# Designing a nanobody against a bacterial GFA family protein

Target, a bacterial GFA family protein: MAGLEHVAATLACRRWDSLDLAGLPPSAPRTCWCDLMSNEAQSMSQMSDKFAGGCLCGAVRFLATGTPKGVFWCHCQSCRRHSGAPVSVFVGFELDAYAVTKGEITKFKSSPGTTRGFCRTCDSTLTCEVDQLPTETHFHVGAFDEPATFEPAKHLFRNEQLPWLHLK

Starting nanobody, numbered sequentially rather than by an antibody scheme: QVQLVETGGGLVQAGGSLRLSCATSGFTKDVRLSGWYRQAPGKERELVASINRRGDLLYADSVKGRFTISRDNAKNTISLEMNSLKPDDTAVYYCNIEFVTNPAESNWGQGTQVTVSS

A model of the two together, with the target as the first chain:
């Protein structure tokens, strides 16, 4: 039995102010436990559930709403080549959760099952859509007006990570 | 073949009202988003209003409170009721749908002109 000082009900809420529960099982705050369990995005929008973004030149804009499905690093070679960056961070939203509000995202089928979106005018990379996740669109984090909101929670294709890139 | 036919545009005095309608046909794919966009000369096409599969509505800030989008799935129509029209609302209005399985596919009608005189 857990000690009285940390009984399940109280223990669920005492550590909730720290999202970094390294080594701690889910003893997060009980009143906020459902929030913690739904915090796949790591960037819980407590003040806003609207996230605007777009390309460098302003010709393409979009608006995403609600809780992201996830935020993750992607180390794969295709993402490196498409973006020109050593790693990408993607923010996933359900298809029903976003709309293009200005212009149009140009799409390129980069391989079977993968479609990448960009601005035709300034070449900004904006989205990646994969058949394995057919209910989501993944936005490059740098396309959002407030990218600091979205902290990545996990790494995909870690075996392809560049050896000089040191991330936690 | 997807067909989108916009009707209801025209010339109207500022403060007036118009109702646009879009008849949709020629597809069996699931629609993720239905919407109205507009494009004034020399500007990018911009979202006016949209409805997703859950029925969530999105309006451009410039039209909130004045425009109402609705969808009738039985009649395959998307409507835009426009009230308190301003000269800045002058544009070609386009109906658009996006599919779940190929969101890159663009399906636009010919557009209908709305002109609001001062």

All structures and outcomes here are computed predictions, not laboratory measurements.

## 1. What do R54Y and P103A do to the starting nanobody?

The variant is predicted to be strongly deleterious, so the starting design remains the parent, the best design so far. Binder R54 in CDR2 forms a salt bridge with target E94, while binder P103 in CDR3 only grazes target E129. After the swaps, the nanobody cannot be placed reliably. Tyrosine cannot replace the positive charge, which may matter, but neither swap is tested alone.

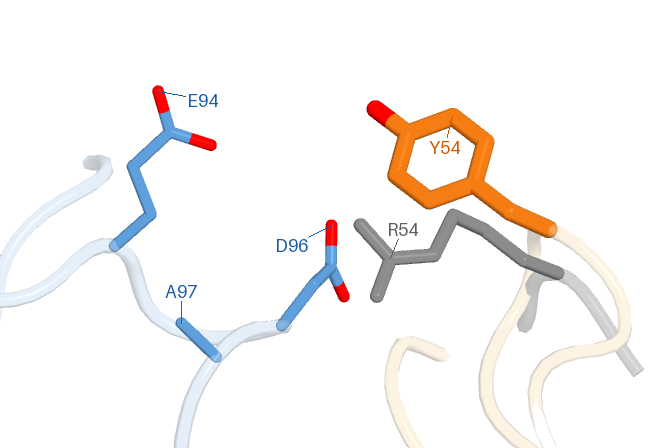
R54Y is shown with the old side chain in gray, the new one in orange, and target E94, D96 and A97 in blue. Throughout, dashed lines are the polar contacts of just the one model drawn; a bond that most other predictions lack is treated as absent in the text.

## 2. How does R32K fare together with A104Y?

It comes out far behind in the prediction. In the parent, CDR1 residue R32 rests against target L95 and Y98 and hydrogen-bonds to their backbone, and CDR3 residue A104 touches target K107. The variant's binding geometry is uncertain. Lysine may fail to mimic arginine's flat, hydrogen-bonding tip, or tyrosine may be too bulky for alanine's place.

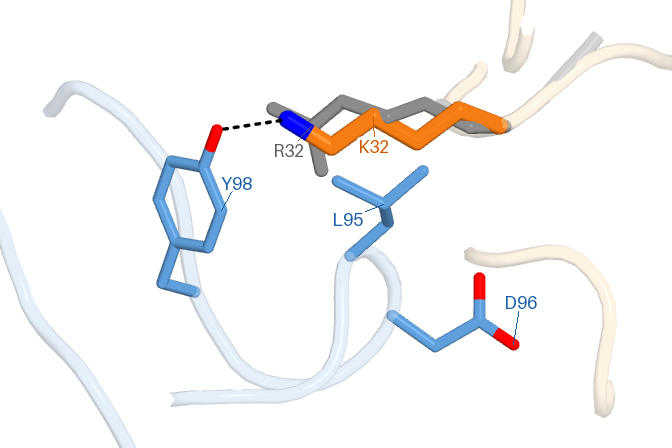
R32K is shown beside target L95, D96 and Y98.

## 3. What follows from lengthening an acidic side chain with D56E?

The swap is predicted to be beneficial, and this variant becomes the parent. Neither residue at this CDR2 position holds a consistent target contact. Elsewhere, binder R54 gains a salt bridge to target D96, and binder N102 gains a hydrogen bond to the backbone of target V130 and contact with target P134. The benefit therefore seems indirect, perhaps through a shift in loop position.

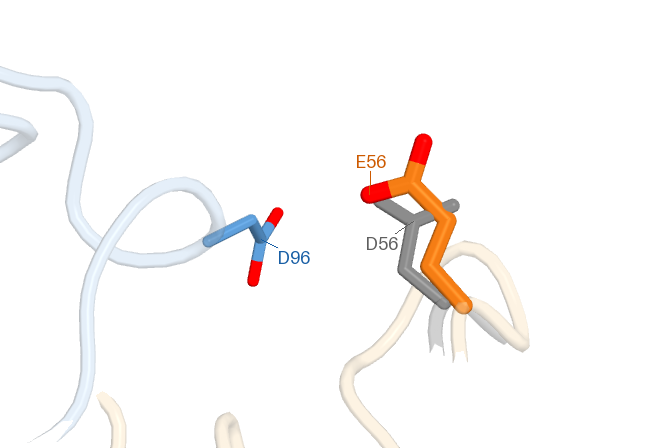
D56E is shown with target D96.

## 4. What happens when CDR3 takes E98P and N102D?

This variant is far inferior by the score. Binder E98 has no lasting target contact, whereas binder N102 hydrogen-bonds to target D131 and the V130 backbone and lies against P134. No dependable arrangement emerges for the variant. Proline could distort the base of the loop, and aspartate could repel target D131.

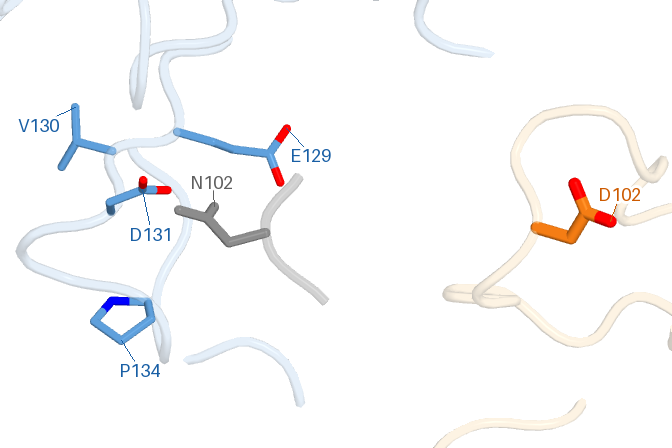
N102D is overlaid on the parent's pose, near target E129, V130, D131 and P134.

## 5. How does R32Y compare with the parent?

It is expected to reduce affinity sharply. The parent's R32 hydrogen-bonds to the backbone of target L95 and Y98, and with tyrosine the complex can no longer be modelled with confidence. This lone swap isolates position 32, suggesting that an aromatic ring cannot stand in for arginine's several hydrogen-bond donors.

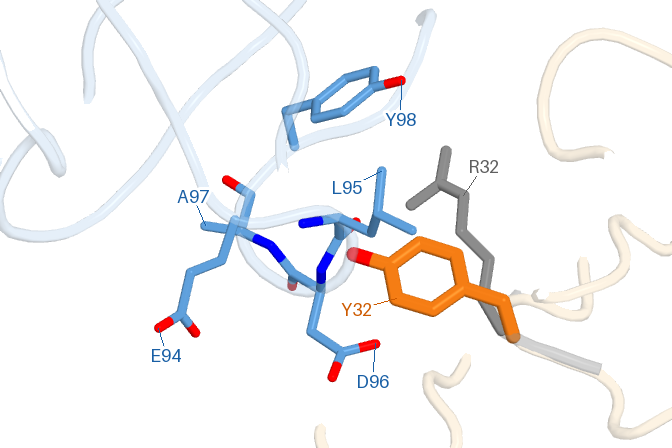
R32Y is overlaid on the parent's pose, beside target residues E94 through Y98.

## 6. What is the effect of L33R with R54K?

The pair is predicted to stabilize the complex, and both swaps join D56E in the parent. In CDR1, R33 keeps leucine's contact with target A99 and adds hydrogen bonds to the backbone of target D96 and Y98. Binder K54 only brushes target E94 and D96, where arginine makes salt bridges. The new hydrogen bonds may outweigh that loss, although the two effects cannot be separated.

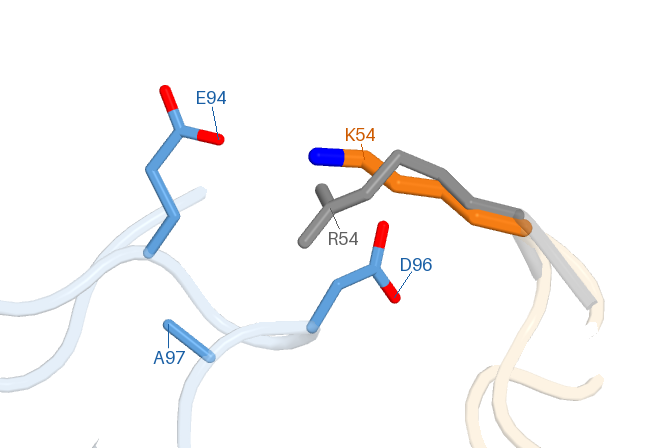
R54K is shown near target E94, D96 and A97.

## 7. Where does R32K with L58E land?

It lands far behind the parent in the prediction. The parent's R32 touches target L95 and hydrogen-bonds to its backbone, while its L58 in CDR2 leans on target L63. The variant finds no convincing placement. A charged glutamate seems a poor partner for leucine, though the loss of R32 is also a plausible cause.

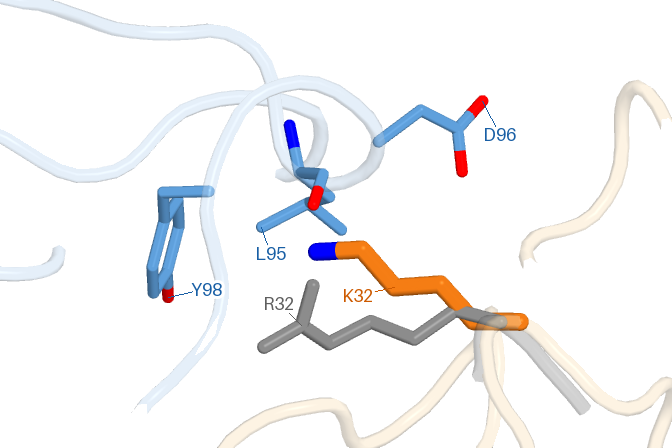
R32K is overlaid on the parent's pose, with target L95, D96 and Y98.

## 8. What do N52S and K54R do in CDR2?

Together they are predicted to destabilize the complex greatly. Binder R54 recovers its salt bridges to target E94 and D96, but binder S52 loses asparagine's hydrogen bond to the D96 backbone. Serine may be too short to reach, and the restored charge pairs apparently do not compensate.

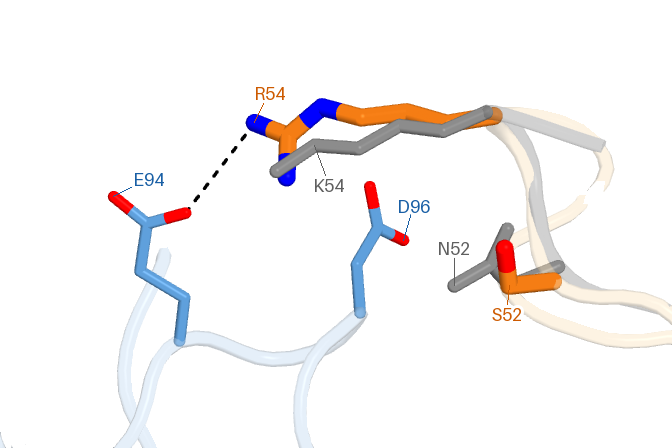
K54R and N52S are shown with target E94 and D96.

## 9. How does R53L combine with N102R?

The combination is inferior by the score. In CDR2, leucine gives up the salt bridge from binder R53 to target D96. Binder R102 exchanges asparagine's hydrogen bonds for a salt bridge to target E129 and a hydrogen bond to the target E136 backbone. The new contacts may be worth less than those surrendered.

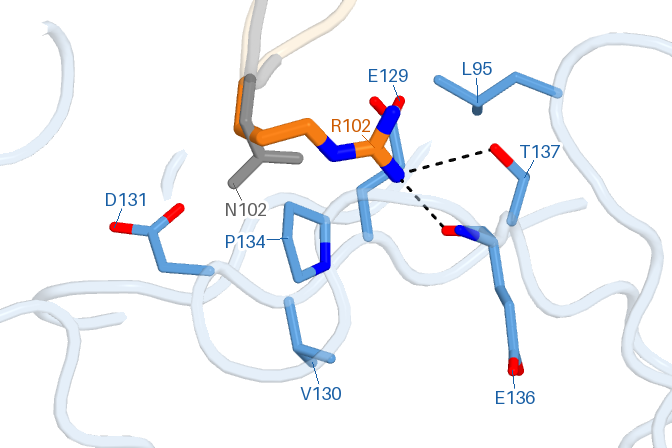
N102R is shown with the parent laid onto the new pose, near target E129, D131, P134 and E136.

## 10. What comes of R33I with P103G?

The variant is expected to enhance affinity and becomes the parent, retaining D56E and R54K. Binder I33 still sits against target A99, without arginine's hydrogen bonds. Binder G103 replaces proline's contact with target T115 by a hydrogen bond from its own backbone to target E129. Glycine's flexibility and backbone NH may let CDR3 settle differently: binder N102 leaves target V130 and P134 and now hydrogen-bonds to target T115 and the G113 backbone. Either swap could supply the gain.

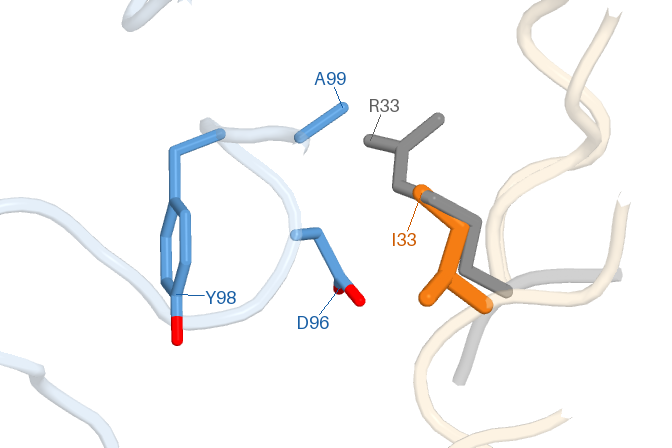
R33I is shown beside target D96, Y98 and A99.

## 11. What if I33R and G103R put arginine at both positions?

The change is predicted to be deleterious. Binder R33 regains its hydrogen bonds to the target backbone, and binder R103 reaches the backbone of target V130, L133 and E136. However, binder N102 loses its bonds to target G113 and T115, and binder L58 leaves target L63. New contacts can apparently come at the expense of more useful ones.

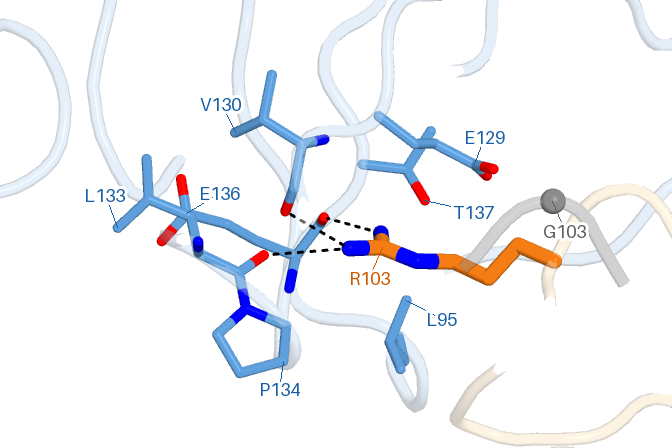
G103R is shown among target E129, V130, L133, P134 and E136.

## 12. How does the polar swap I33N fare?

It is far inferior by the score. Asparagine hardly reaches target A99, against which isoleucine fits, and binder A104 and E105 lose their contacts with target K107. Leucine, arginine and isoleucine all offer A99 a nonpolar surface, so that contact may be what position 33 needs.

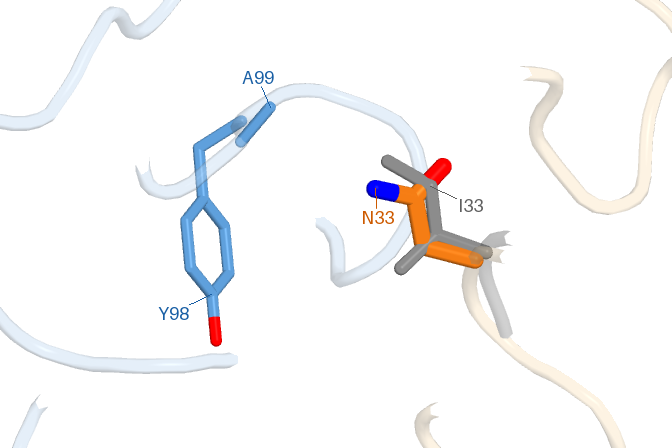
I33N is shown with target Y98 and A99.

## 13. What results from N52H with S106A?

The pair is expected to reduce affinity substantially. Binder H52 keeps the hydrogen bond to the target D96 backbone and adds contact with target Y98, while position 106 in CDR3 skims target E104 either way. Elsewhere, binder K54, N102 and W108 lose contacts with target D96, T115 and E104, respectively. The larger ring may nudge the interface apart, but the cause is unresolved.

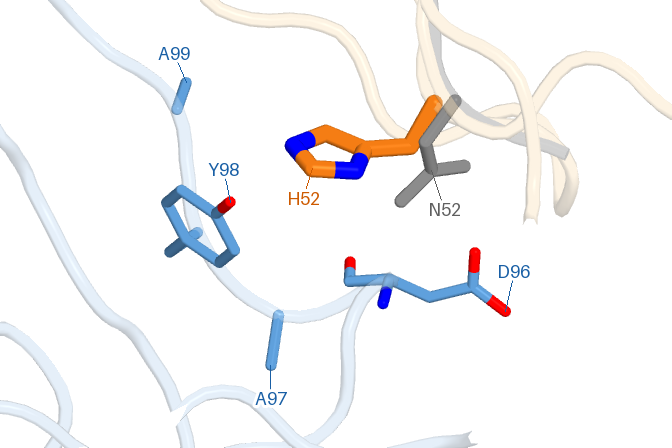
N52H is shown beside target D96, A97, Y98 and A99.

## 14. What do the aromatic swaps R32W and S106H bring?

They are predicted to be severely deleterious. The parent's R32 grips target L95 and Y98, whereas its S106 scarcely meets target E104. The variant has no trustworthy pose to inspect. Losing R32 would fit the R32Y result, though histidine may contribute.

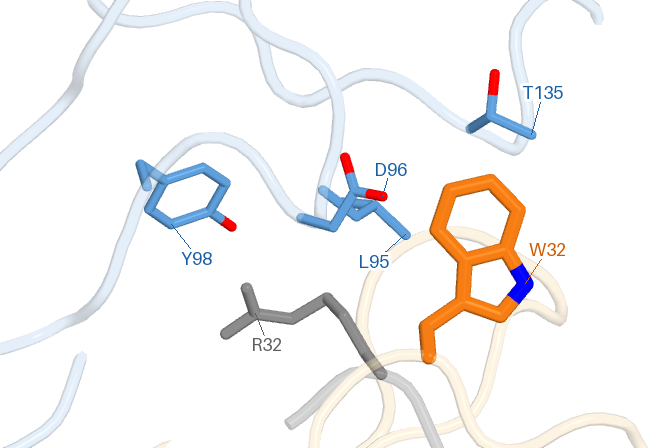
R32W is shown near target L95, D96, Y98 and T135.

## 15. What does adding lysines through N52K and V100K do?

This variant comes out behind in the prediction. Binder K52 abandons the target D96 backbone for hydrogen bonds to target T65 and the A97 backbone. In CDR3, K100 lies against target L95, which valine only grazes, and forms a salt bridge with D96. Binder N102 loses its bonds to target G113 and T115, and the losses plausibly outweigh the gains.

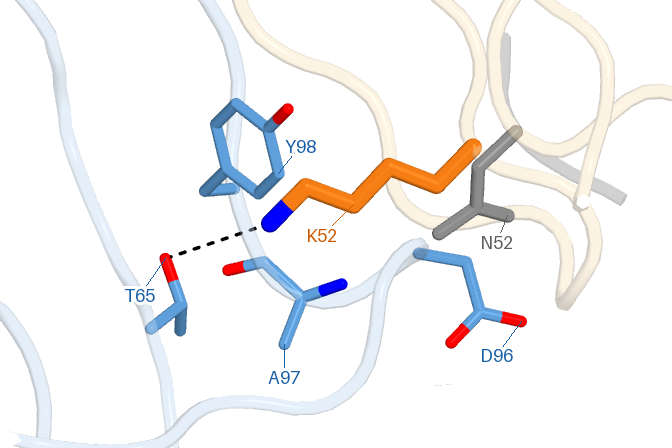
N52K is shown with target T65, D96, A97 and Y98.

## 16. What is the effect of R53F alone?

It is predicted to destabilize the complex markedly. Binder R53 lies against target D96 and pairs with its charge, whereas phenylalanine finds no stable partner. Binder K54 picks up a salt bridge to D96 without rescuing the variant, suggesting that the position and shape of the charged group matter.

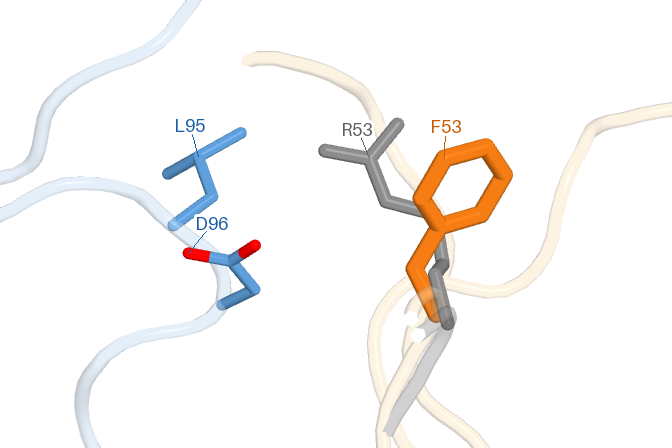
R53F is shown beside target L95 and D96.

## 17. How do R53H and A104S compare with the parent?

They are expected to reduce affinity. Binder H53, shorter than arginine and mostly uncharged, loses the salt bridge to target D96. Binder S104 hydrogen-bonds through its backbone to target K107, just as alanine does. The contacts point toward position 53, although the pair does not isolate it.

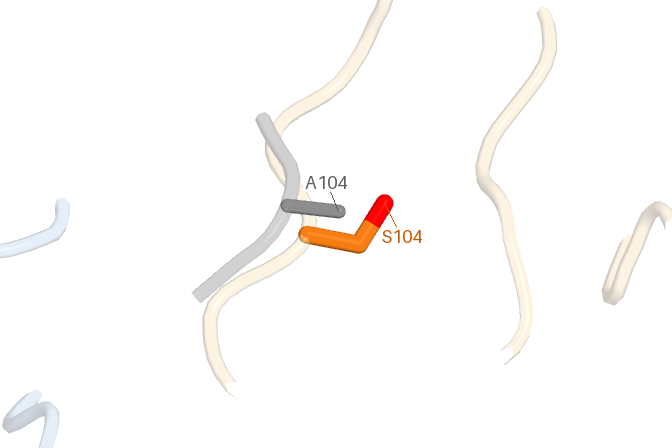
A104S is shown with no target residue close enough to draw.

## 18. What happens with S106D?

The variant comes out far behind in the prediction. Binder S106 makes only glancing contact with target E104, and aspartate puts a negative charge beside that acid. Repulsion probably displaces CDR3, since binder N102 loses its hydrogen bonds to target G113 and T115, and binder A104 loses its bond to target K107.

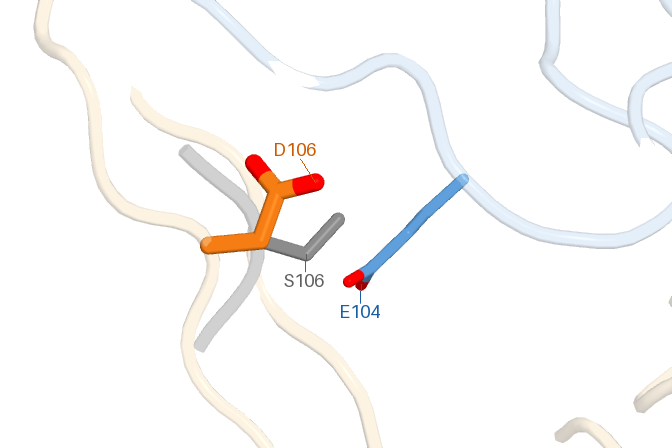
S106D is shown next to target E104.

## The best design and what the target wants

Variant 10 is the best overall, carrying L33I, R54K, D56E and P103G. It is far superior to the start by the score, and its interface is predicted with confidence.

Final sequence: QVQLVETGGGLVQAGGSLRLSCATSGFTKDVRISGWYRQAPGKERELVASINRKGELLYADSVKGRFTISRDNAKNTISLEMNSLKPDDTAVYYCNIEFVTNGAESNWGQGTQVTVSS

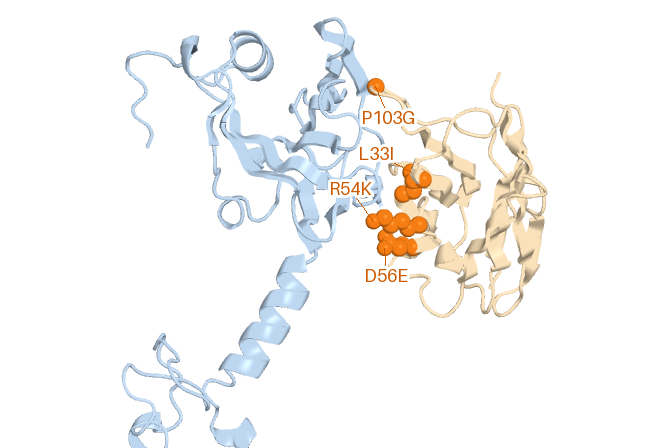
The final complex shows the target in pale blue and the binder in pale orange, with side chains that differ from the start as orange spheres.

The predictions favor a binder that holds the target's E94 to A99 stretch with arginine at 32 for backbone hydrogen bonds, arginine at 53 for target D96, and a nonpolar side chain such as isoleucine at 33 for target A99. Single swaps support all three. Paired swaps more tentatively favor asparagine at binder positions 52 and 102, a positive charge at 54, leucine at 58 and glycine at 103. Glutamate at 56 seems to help indirectly. Binder framework residues Y37, R45 and L47 also hydrogen-bond to the target backbone, but remain untested.

The predictions disfavor aromatic replacements for binder R32 or R53, a short polar residue at 33, an acid facing target E104, and long charged side chains that gain contacts while existing ones slip away.